Mutating a minibinder against a two-component system response regulator

Our target was a two-component system response regulator from Nitrospinota, or possibly one domain of it.

Target sequence: MTIIDKVSGTRGKILVIDDEEDVREVLRLHLESAKYTVLEASDGQEALKMMESGSNLLQVGLIICDIRMPKVNGIEAIDFLKQHAPSIPIIVITGYPDSELAVSLLKKGVRDYMVKPVEKEKLLAKVKEILAAPQDFQYA

Starting binder sequence: NLSKEEQREEMKAIILAQIKLVLRYFEDAEQYMKAKGKSEKEVKKMERFYAKILQRLIEEYKAQQ

Modelled complex:
């Protein structure tokens, strides 16, 4: 194990952002079954506060953000997170997919999105894919 | 089995690596905000976020002396 691995914890922490505890719990249980450490936040401001520790900033490999609430809250959280930590990939979970939402999220730099209900195997496969890929900052 | 001094030197190396990676994340945030044309107020808020993290890591490094 290299010093980088010790510092990043192999980037095995996943931050789940949703204002509803029951949804976060289901996602947490799925992710923990695959041995990921899960951090939970109710909004983007709480998420950034957790990442001020430095170790969380370096060890979070993925942010999962649910936009079940009015689009403003979820989109605002994504903008807030991208401004502070654009190197951390974000995927979005939505119950109402449409092409305009998908295009808007991709323009903001979201890595991917998933449609509810999220099957455990699909979630874990996406997480593994994202955590295995090098982080590339995409220009404006 | 590491001696106390060897453990201290390993911790210093880990903290230094943490500082280097945080600075990389800061550079990425700077590039992102420049590309998106973010305001000076927004940039200063992001800078303060990173300044807090770096100051804490530097103090932890000094504590290993």
């Amino acid at each position: 194990m290299t010093i980088i691995d010790k510092v990043s914890g192999t980037r095995g922490k996943i931050l789940v952002i949703d204002d509803e505890e029951d949804v976060r719990e289901v996602l947490r249980l799925h992710l923990e079954s695959a041995k990921y450490t899960v951090l939970e936040a109710s909004d983007g401001q709480e998420a950034l506060k957790m990442m001020e520790s430095g170790s969380n900033l370096l060890q979070v490999g993925l942010i999962i953000c649910d936009i079940r609430m009015p689009k403003v809250n979820g989109i605002e959280a994504i903008d807030f997170l991208k401004q502070h930590a654009p190197s951390i990939p974000i995927i979005v979970i939505t119950g109402y997919p449409d092409s305009e939402l998908a295009v808007s999220l991709l323009k903001k730099g979201v890595r991917d999105y998933m449609v509810k209900p999220v099957e455990k195997e699909k979630l874990l496969a996406k997480v593994k894919e994202i955590l295995a890929a090098p982080q590339d900052f995409q220009y404006a | 089995n590491l001696s106390k001094e060897e453990q201290r030197e390993e911790m210093k190396a880990i903290i230094l690596a943490q500082i280097k990676l945080v600075l990389r994340y800061f550079e990425d945030a700077e590039q992102y905000m420049k590309a998106k044309g973010k305001s000076e107020k927004e940039v200063k808020k992001m800078e303060r976020f990173y300044a807090k993290i770096l100051q804490r890591l530097i103090e932890e490094y000094k504590a290993q002396q």

Every structure here was computed, and every verdict on binding was a prediction from a modelled interface, not a measurement.

The first design changed the binder's Tyr25 to His and Leu57 to Phe, and predicted affinity was higher. On the binder's first helix, Tyr25 had rested against the target's Leu57, Leu58 and Ile88. The smaller histidine gave up Leu58, but met Phe137 and hydrogen bonded to Ser87. On the second helix, Phe57 only grazed the target. Binder Val22 and Gln31 also gained contacts, so the benefit could not be assigned to either mutation. Both went into the parent sequence, the best design so far.

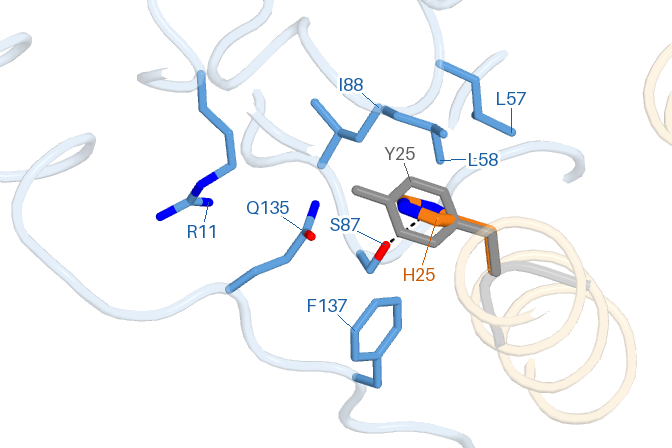
Tyr25 to His, with the old side chain gray, the new one orange and target residues, including Leu57, Ser87, Ile88 and Phe137, blue. Each close-up shows one of several predicted models, with close polar atoms joined by dashes; the text goes by what most predictions agree on, which may be fewer bonds.

Next came Phe49 to Leu with Arg56 to Gln, a pair expected to reduce affinity sharply. Both sat on the second helix, where Phe49 had lain against the target's Leu48, Met51, Glu52 and His84, and Arg56 had hydrogen bonded to the target backbone at Glu52 and Gly54. The mutant could not be placed reliably. Perhaps leucine was too small to replace the ring.

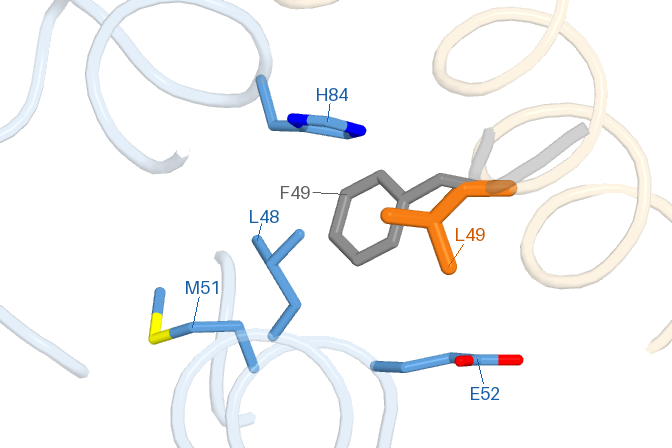
Phe49 to Leu, overlaid on the parent's pose beside target Leu48, Met51, Glu52 and His84.

Changing Lys45 to Glu and Arg56 to Met left predicted affinity about the same. Position 45 exchanged contact with target Phe80 for a faint touch on His84. Methionine lay against target Gly54 but could not make arginine's hydrogen bonds. Elsewhere, binder Ile53 reached target Leu57, and binder Glu10 lost its salt bridge to target Lys6. These changes were apparently minor or cancelled out, and the parent sequence stayed.

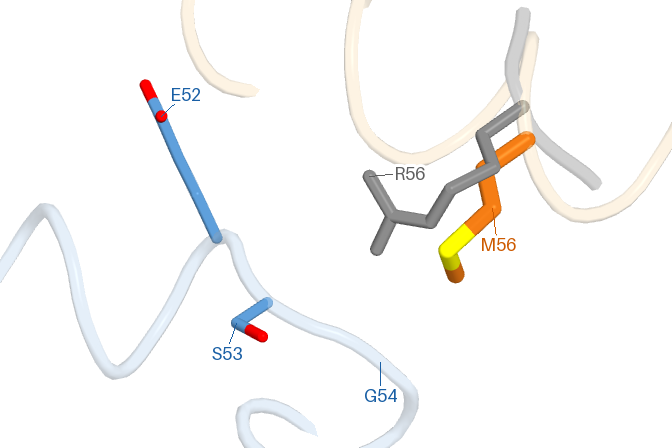
Arg56 to Met, near target Glu52, Ser53 and Gly54.

With Glu27 to Asp and Arg56 to Asn, the predicted effect was neutral. Glu27 had only brushed target Ala140, and neither shorter replacement held a lasting contact. Arg56 had now lost its backbone hydrogen bonds twice without an evident cost, which suggested that Phe49 to Leu had caused the earlier drop. Neither mutation was kept.

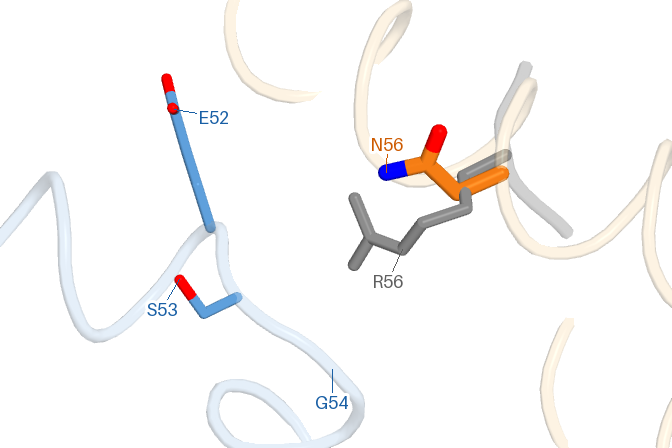
Arg56 to Asn, with target Glu52, Ser53 and Gly54.

The design carrying Glu10 to Tyr and Lys52 to Arg was expected to be a stronger binder. Tyr10 replaced the salt bridge to target Lys6 with a hydrogen bond, while Arg52 preserved lysine's packing and salt bridge with target Glu52. Binder Ala17 and Phe57 also settled against target Ile4 and Ser55, respectively. Arginine's broad charged group may have suited the glutamate better, though neither mutation was tested alone. Both joined the parent sequence.

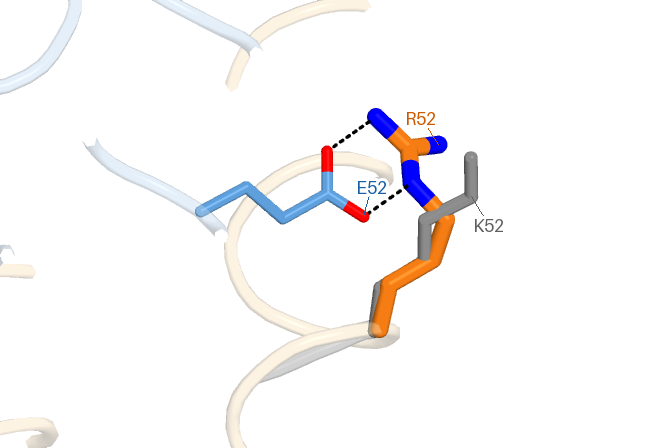
Lys52 to Arg, beside target Glu52.

When Tyr32 went to Asn and Phe49 to Asn, the modelled interface deteriorated badly. Tyr32, on the first helix, had spread across the target's Lys82, Gln83, Pro86 and Tyr139, while Phe49 had covered Met51, Glu52 and His84. No dependable arrangement emerged for the mutant. Small polar amides probably could not replace two broad aromatic surfaces, and the design was dropped.

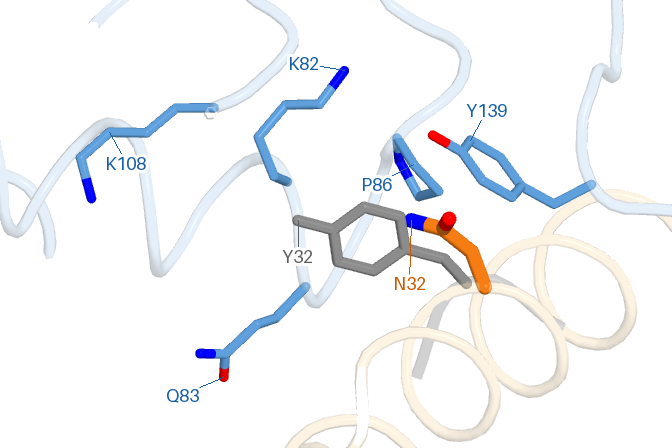
Tyr32 to Asn, superimposed on the parent's pose near target Lys82, Gln83, Pro86 and Tyr139.

Glu27 to Met together with Tyr32 to Met gave a much lower predicted affinity. The binder's placement became uncertain, so only the old contacts offered clues. Glu27 had been peripheral and had tolerated aspartate, making Tyr32 the likelier loss. A flexible methionine, although hydrophobic, may have been a poor substitute for a flat ring against target Pro86 and its neighbours.

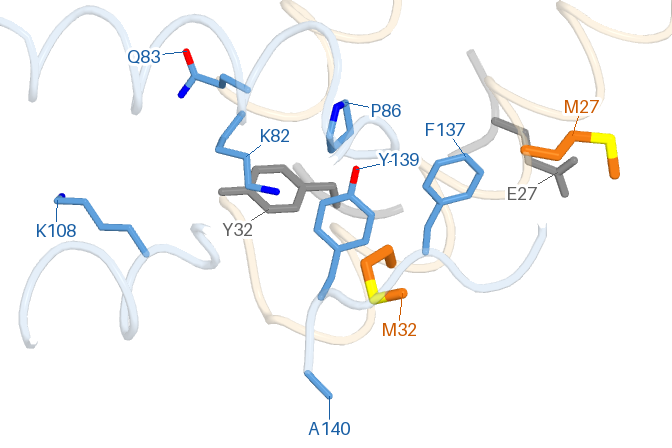
Tyr32 to Met and Glu27 to Met, with target residues including Lys82, Gln83, Pro86, Tyr139 and Ala140.

Back on the parent sequence, Gln18 to Glu and Phe49 to Trp made little difference to predicted affinity. Glu18 remained against target Val7 and Leu58 and added a hydrogen bond to Ser55. Trp49 retained the phenylalanine's partners, reached target Leu48 and hydrogen bonded to its backbone. However, binder Arg24 and His25 lost touch with target Phe137, and binder Asp28 lost its bond to the backbone of target Ser87. Gains and losses may have balanced, and the pair was not adopted.

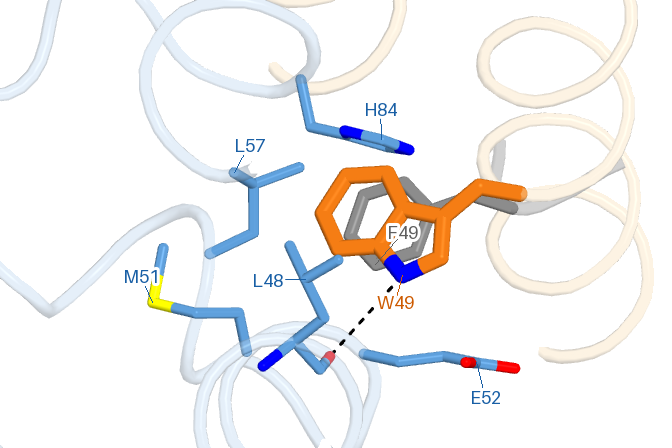
Phe49 to Trp, among target Leu48, Met51, Glu52, Leu57 and His84.

For Met46 to Lys with Phe49 to Leu, the predicted effect was strongly negative. Both original side chains had leaned on target His84, and without them the complex could not be modelled with confidence. Leucine at 49 had now featured in two large setbacks, consistent with a need for a ring there. Putting a charge in place of the nonpolar Met46 may have added to the damage.

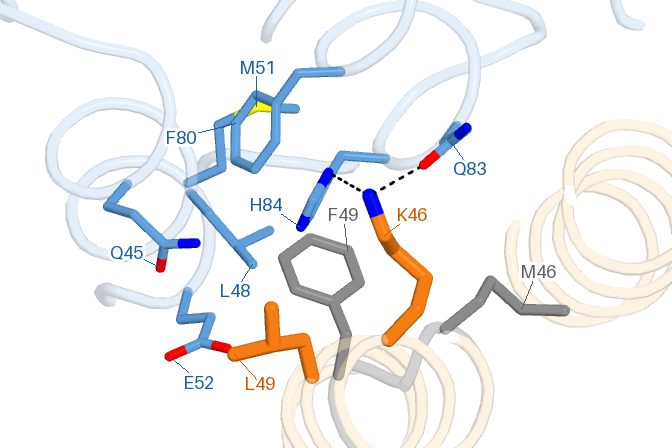
Phe49 to Leu and Met46 to Lys, with target residues including Leu48, Met51, Glu52, Phe80 and His84.

On the first helix, Arg24 to Leu and His25 to Glu were expected to make a far weaker binder. Leu24 lost arginine's contact with target Phe137. Glu25 stayed against target Leu57, formed a salt bridge with Arg11 and hydrogen bonded to Ser87, but let go of Ile88 and Phe137. Binder Asp28 also lost its bonds to the target backbone at Ser87 and Tyr139, and binder Gln31 parted from Tyr139. The new polar contacts apparently could not repay those losses.

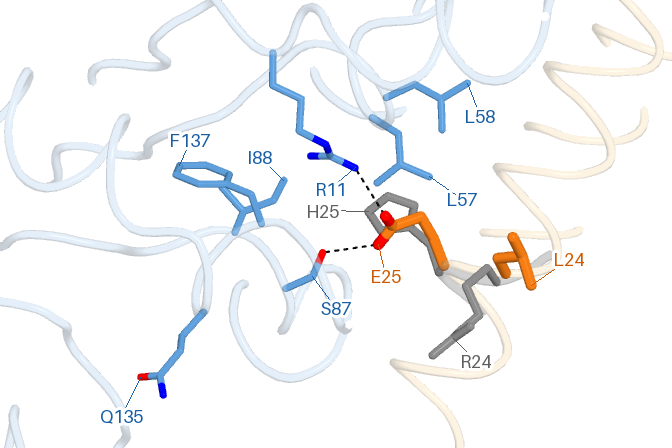
His25 to Glu and Arg24 to Leu, with target residues including Arg11, Leu57, Ser87, Ile88 and Phe137.

Another design took Arg24 to Glu and Tyr32 to Asp, and predicted affinity fell steeply. In the parent, Arg24 had touched target Phe137 and Tyr32 had covered the patch around target Pro86. The mutant had no trustworthy placement. Carboxylates are costly to shield from water, so they plausibly suited these packing roles poorly, although losing the tyrosine ring might have been enough.

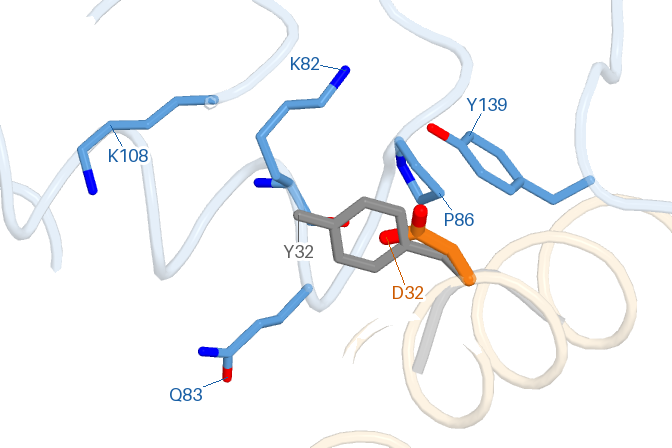
Tyr32 to Asp, laid over the parent's pose by target Lys82, Gln83, Pro86 and Tyr139.

Mutating Arg24 to Gly and His25 to Leu was expected to reduce affinity greatly. Both original residues had met target Phe137, with His25 also against Leu57 and Ile88, and it was unclear where the mutant would sit. Glycine removes the side chain and tends to destabilize a helix, while leucine lacks histidine's flat, polar ring. Either could have been responsible.

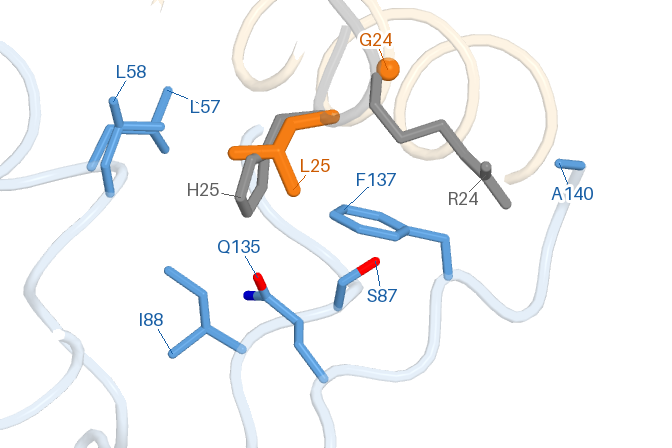
His25 to Leu and Arg24 to Gly, placed on the parent's pose near target Leu57, Ser87, Ile88 and Phe137.

With Val22 to Tyr and Tyr32 to Ser, the modelled interface deteriorated severely. Val22 had fitted against target Leu57 and Leu58, where a bulky tyrosine might have been crowded, but no reliable structure was available to check. Serine, meanwhile, offered little of Tyr32's surface. This was the fourth replacement of Tyr32 to accompany a large drop, always alongside a second mutation. The parent sequence remained unchanged.

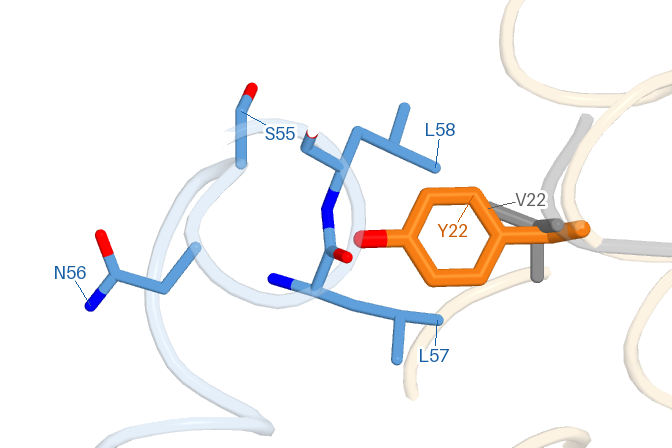
Val22 to Tyr, overlaid on the parent's pose beside target Ser55, Asn56, Leu57 and Leu58.

Then Leu21 to Phe was paired with Phe49 to Trp, a combination expected to enhance affinity. Phe21 kept target Leu58 and exchanged Phe137 for Val7. Trp49 nestled against the target's Leu48, Met51, Glu52, Leu57 and His84, and hydrogen bonded to the Leu48 backbone, which a phenylalanine ring cannot do. Binder Gln18 gained a hydrogen bond to target Ser55, although binder Ala17 lost target Ile4 and binder Asp28 lost its bonds to the target backbone.

Since Trp49 had been neutral alongside Glu18, either Phe21 supplied the gain, Glu18 had masked a benefit, or the two rings worked together. Both mutations entered the parent sequence.

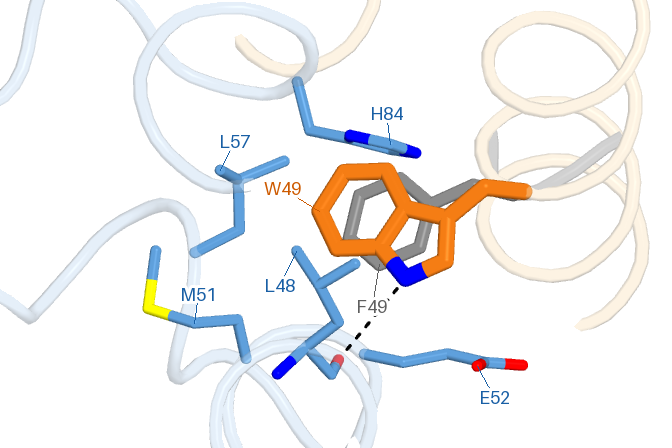
Phe49 to Trp, shown with target Leu48, Met51, Glu52, Leu57 and His84.

Phe26 to Arg and Glu40 to Gln produced a design expected to be a much weaker binder. Neither original residue had made sustained contact with the target, and the mutant's position was unresolved, so the contacts did not explain the result. One possibility was that Phe26 supported the binder's own fold in a way a charged arginine could not.

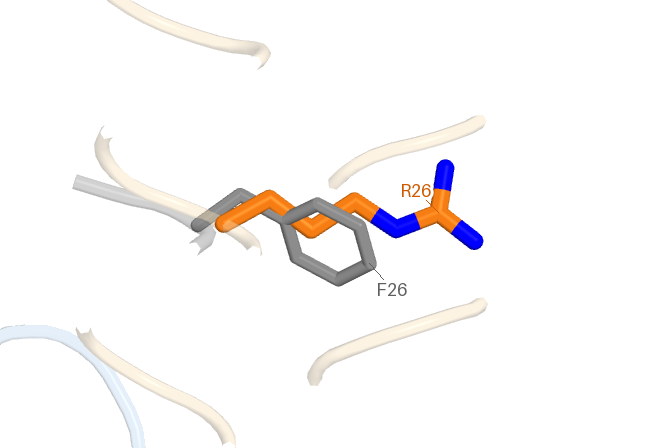
Phe26 to Arg, superimposed on the parent's pose, with no target residue near enough to draw.

For Ala17 to Val with Glu42 to Ala, predicted affinity was far lower. Val17 pressed against target Ile3 and Val7, which alanine had only skimmed, and binder Tyr10 also reached Ile3. Position 42 stayed in marginal contact with target Gln83. Elsewhere, binder Ala29, Tyr50 and Arg56 lost their packing against target His84, Leu57 and Gly54, respectively. The branched valine may have nudged the binder out of position, though its effect was not isolated. The pair was discarded.

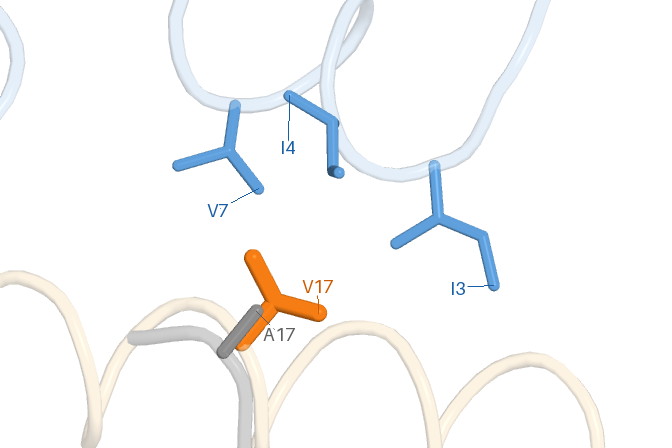
Ala17 to Val, next to target Ile3, Ile4 and Val7.

The best design overall therefore carried Glu10 to Tyr, Leu21 to Phe, Tyr25 to His, Phe49 to Trp, Lys52 to Arg and Leu57 to Phe. Its interface was modelled with confidence, and its predicted affinity was far higher than that of the starting binder.

Final binder sequence: NLSKEEQREYMKAIILAQIKFVLRHFEDAEQYMKAKGKSEKEVKKMERWYARILQRFIEEYKAQQ

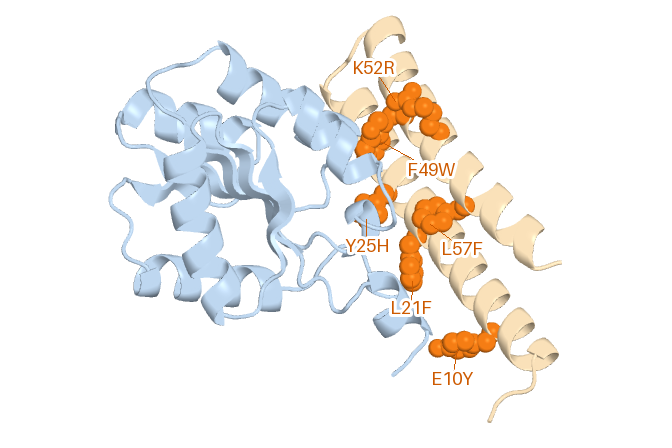
The whole final complex, with the target pale blue, the binder pale orange and the side chains that differ from the start as orange spheres.

So what did this target want from a binder? Above all, the predictions favored two aromatic anchors: tyrosine at 32, against target Lys82, Gln83 and Pro86, and phenylalanine or tryptophan at 49, against target Leu48, Met51, Glu52 and His84. They also favored nonpolar cover for target Val7, Leu57 and Leu58, supplied by binder Phe21 and Val22, and histidine at 25, reaching target Ile88 and Phe137, with Arg24 beside it. In the best model, binder Met46 and Tyr50 engaged target His84, binder Gln18 and Asp28 hydrogen bonded to target Ser55 and Ser87, and a positive side chain at 52 paired with target Glu52.

Binder positions 27, 45 and 56 appeared more forgiving. The predictions disfavored designs that removed either aromatic anchor, replaced Arg24 and His25 together, put a charge at 26 or added bulk at 17, though each lesson came from paired mutations. An added salt bridge or a closer local contact did not raise predicted affinity in the designs where it came with wider losses of packing.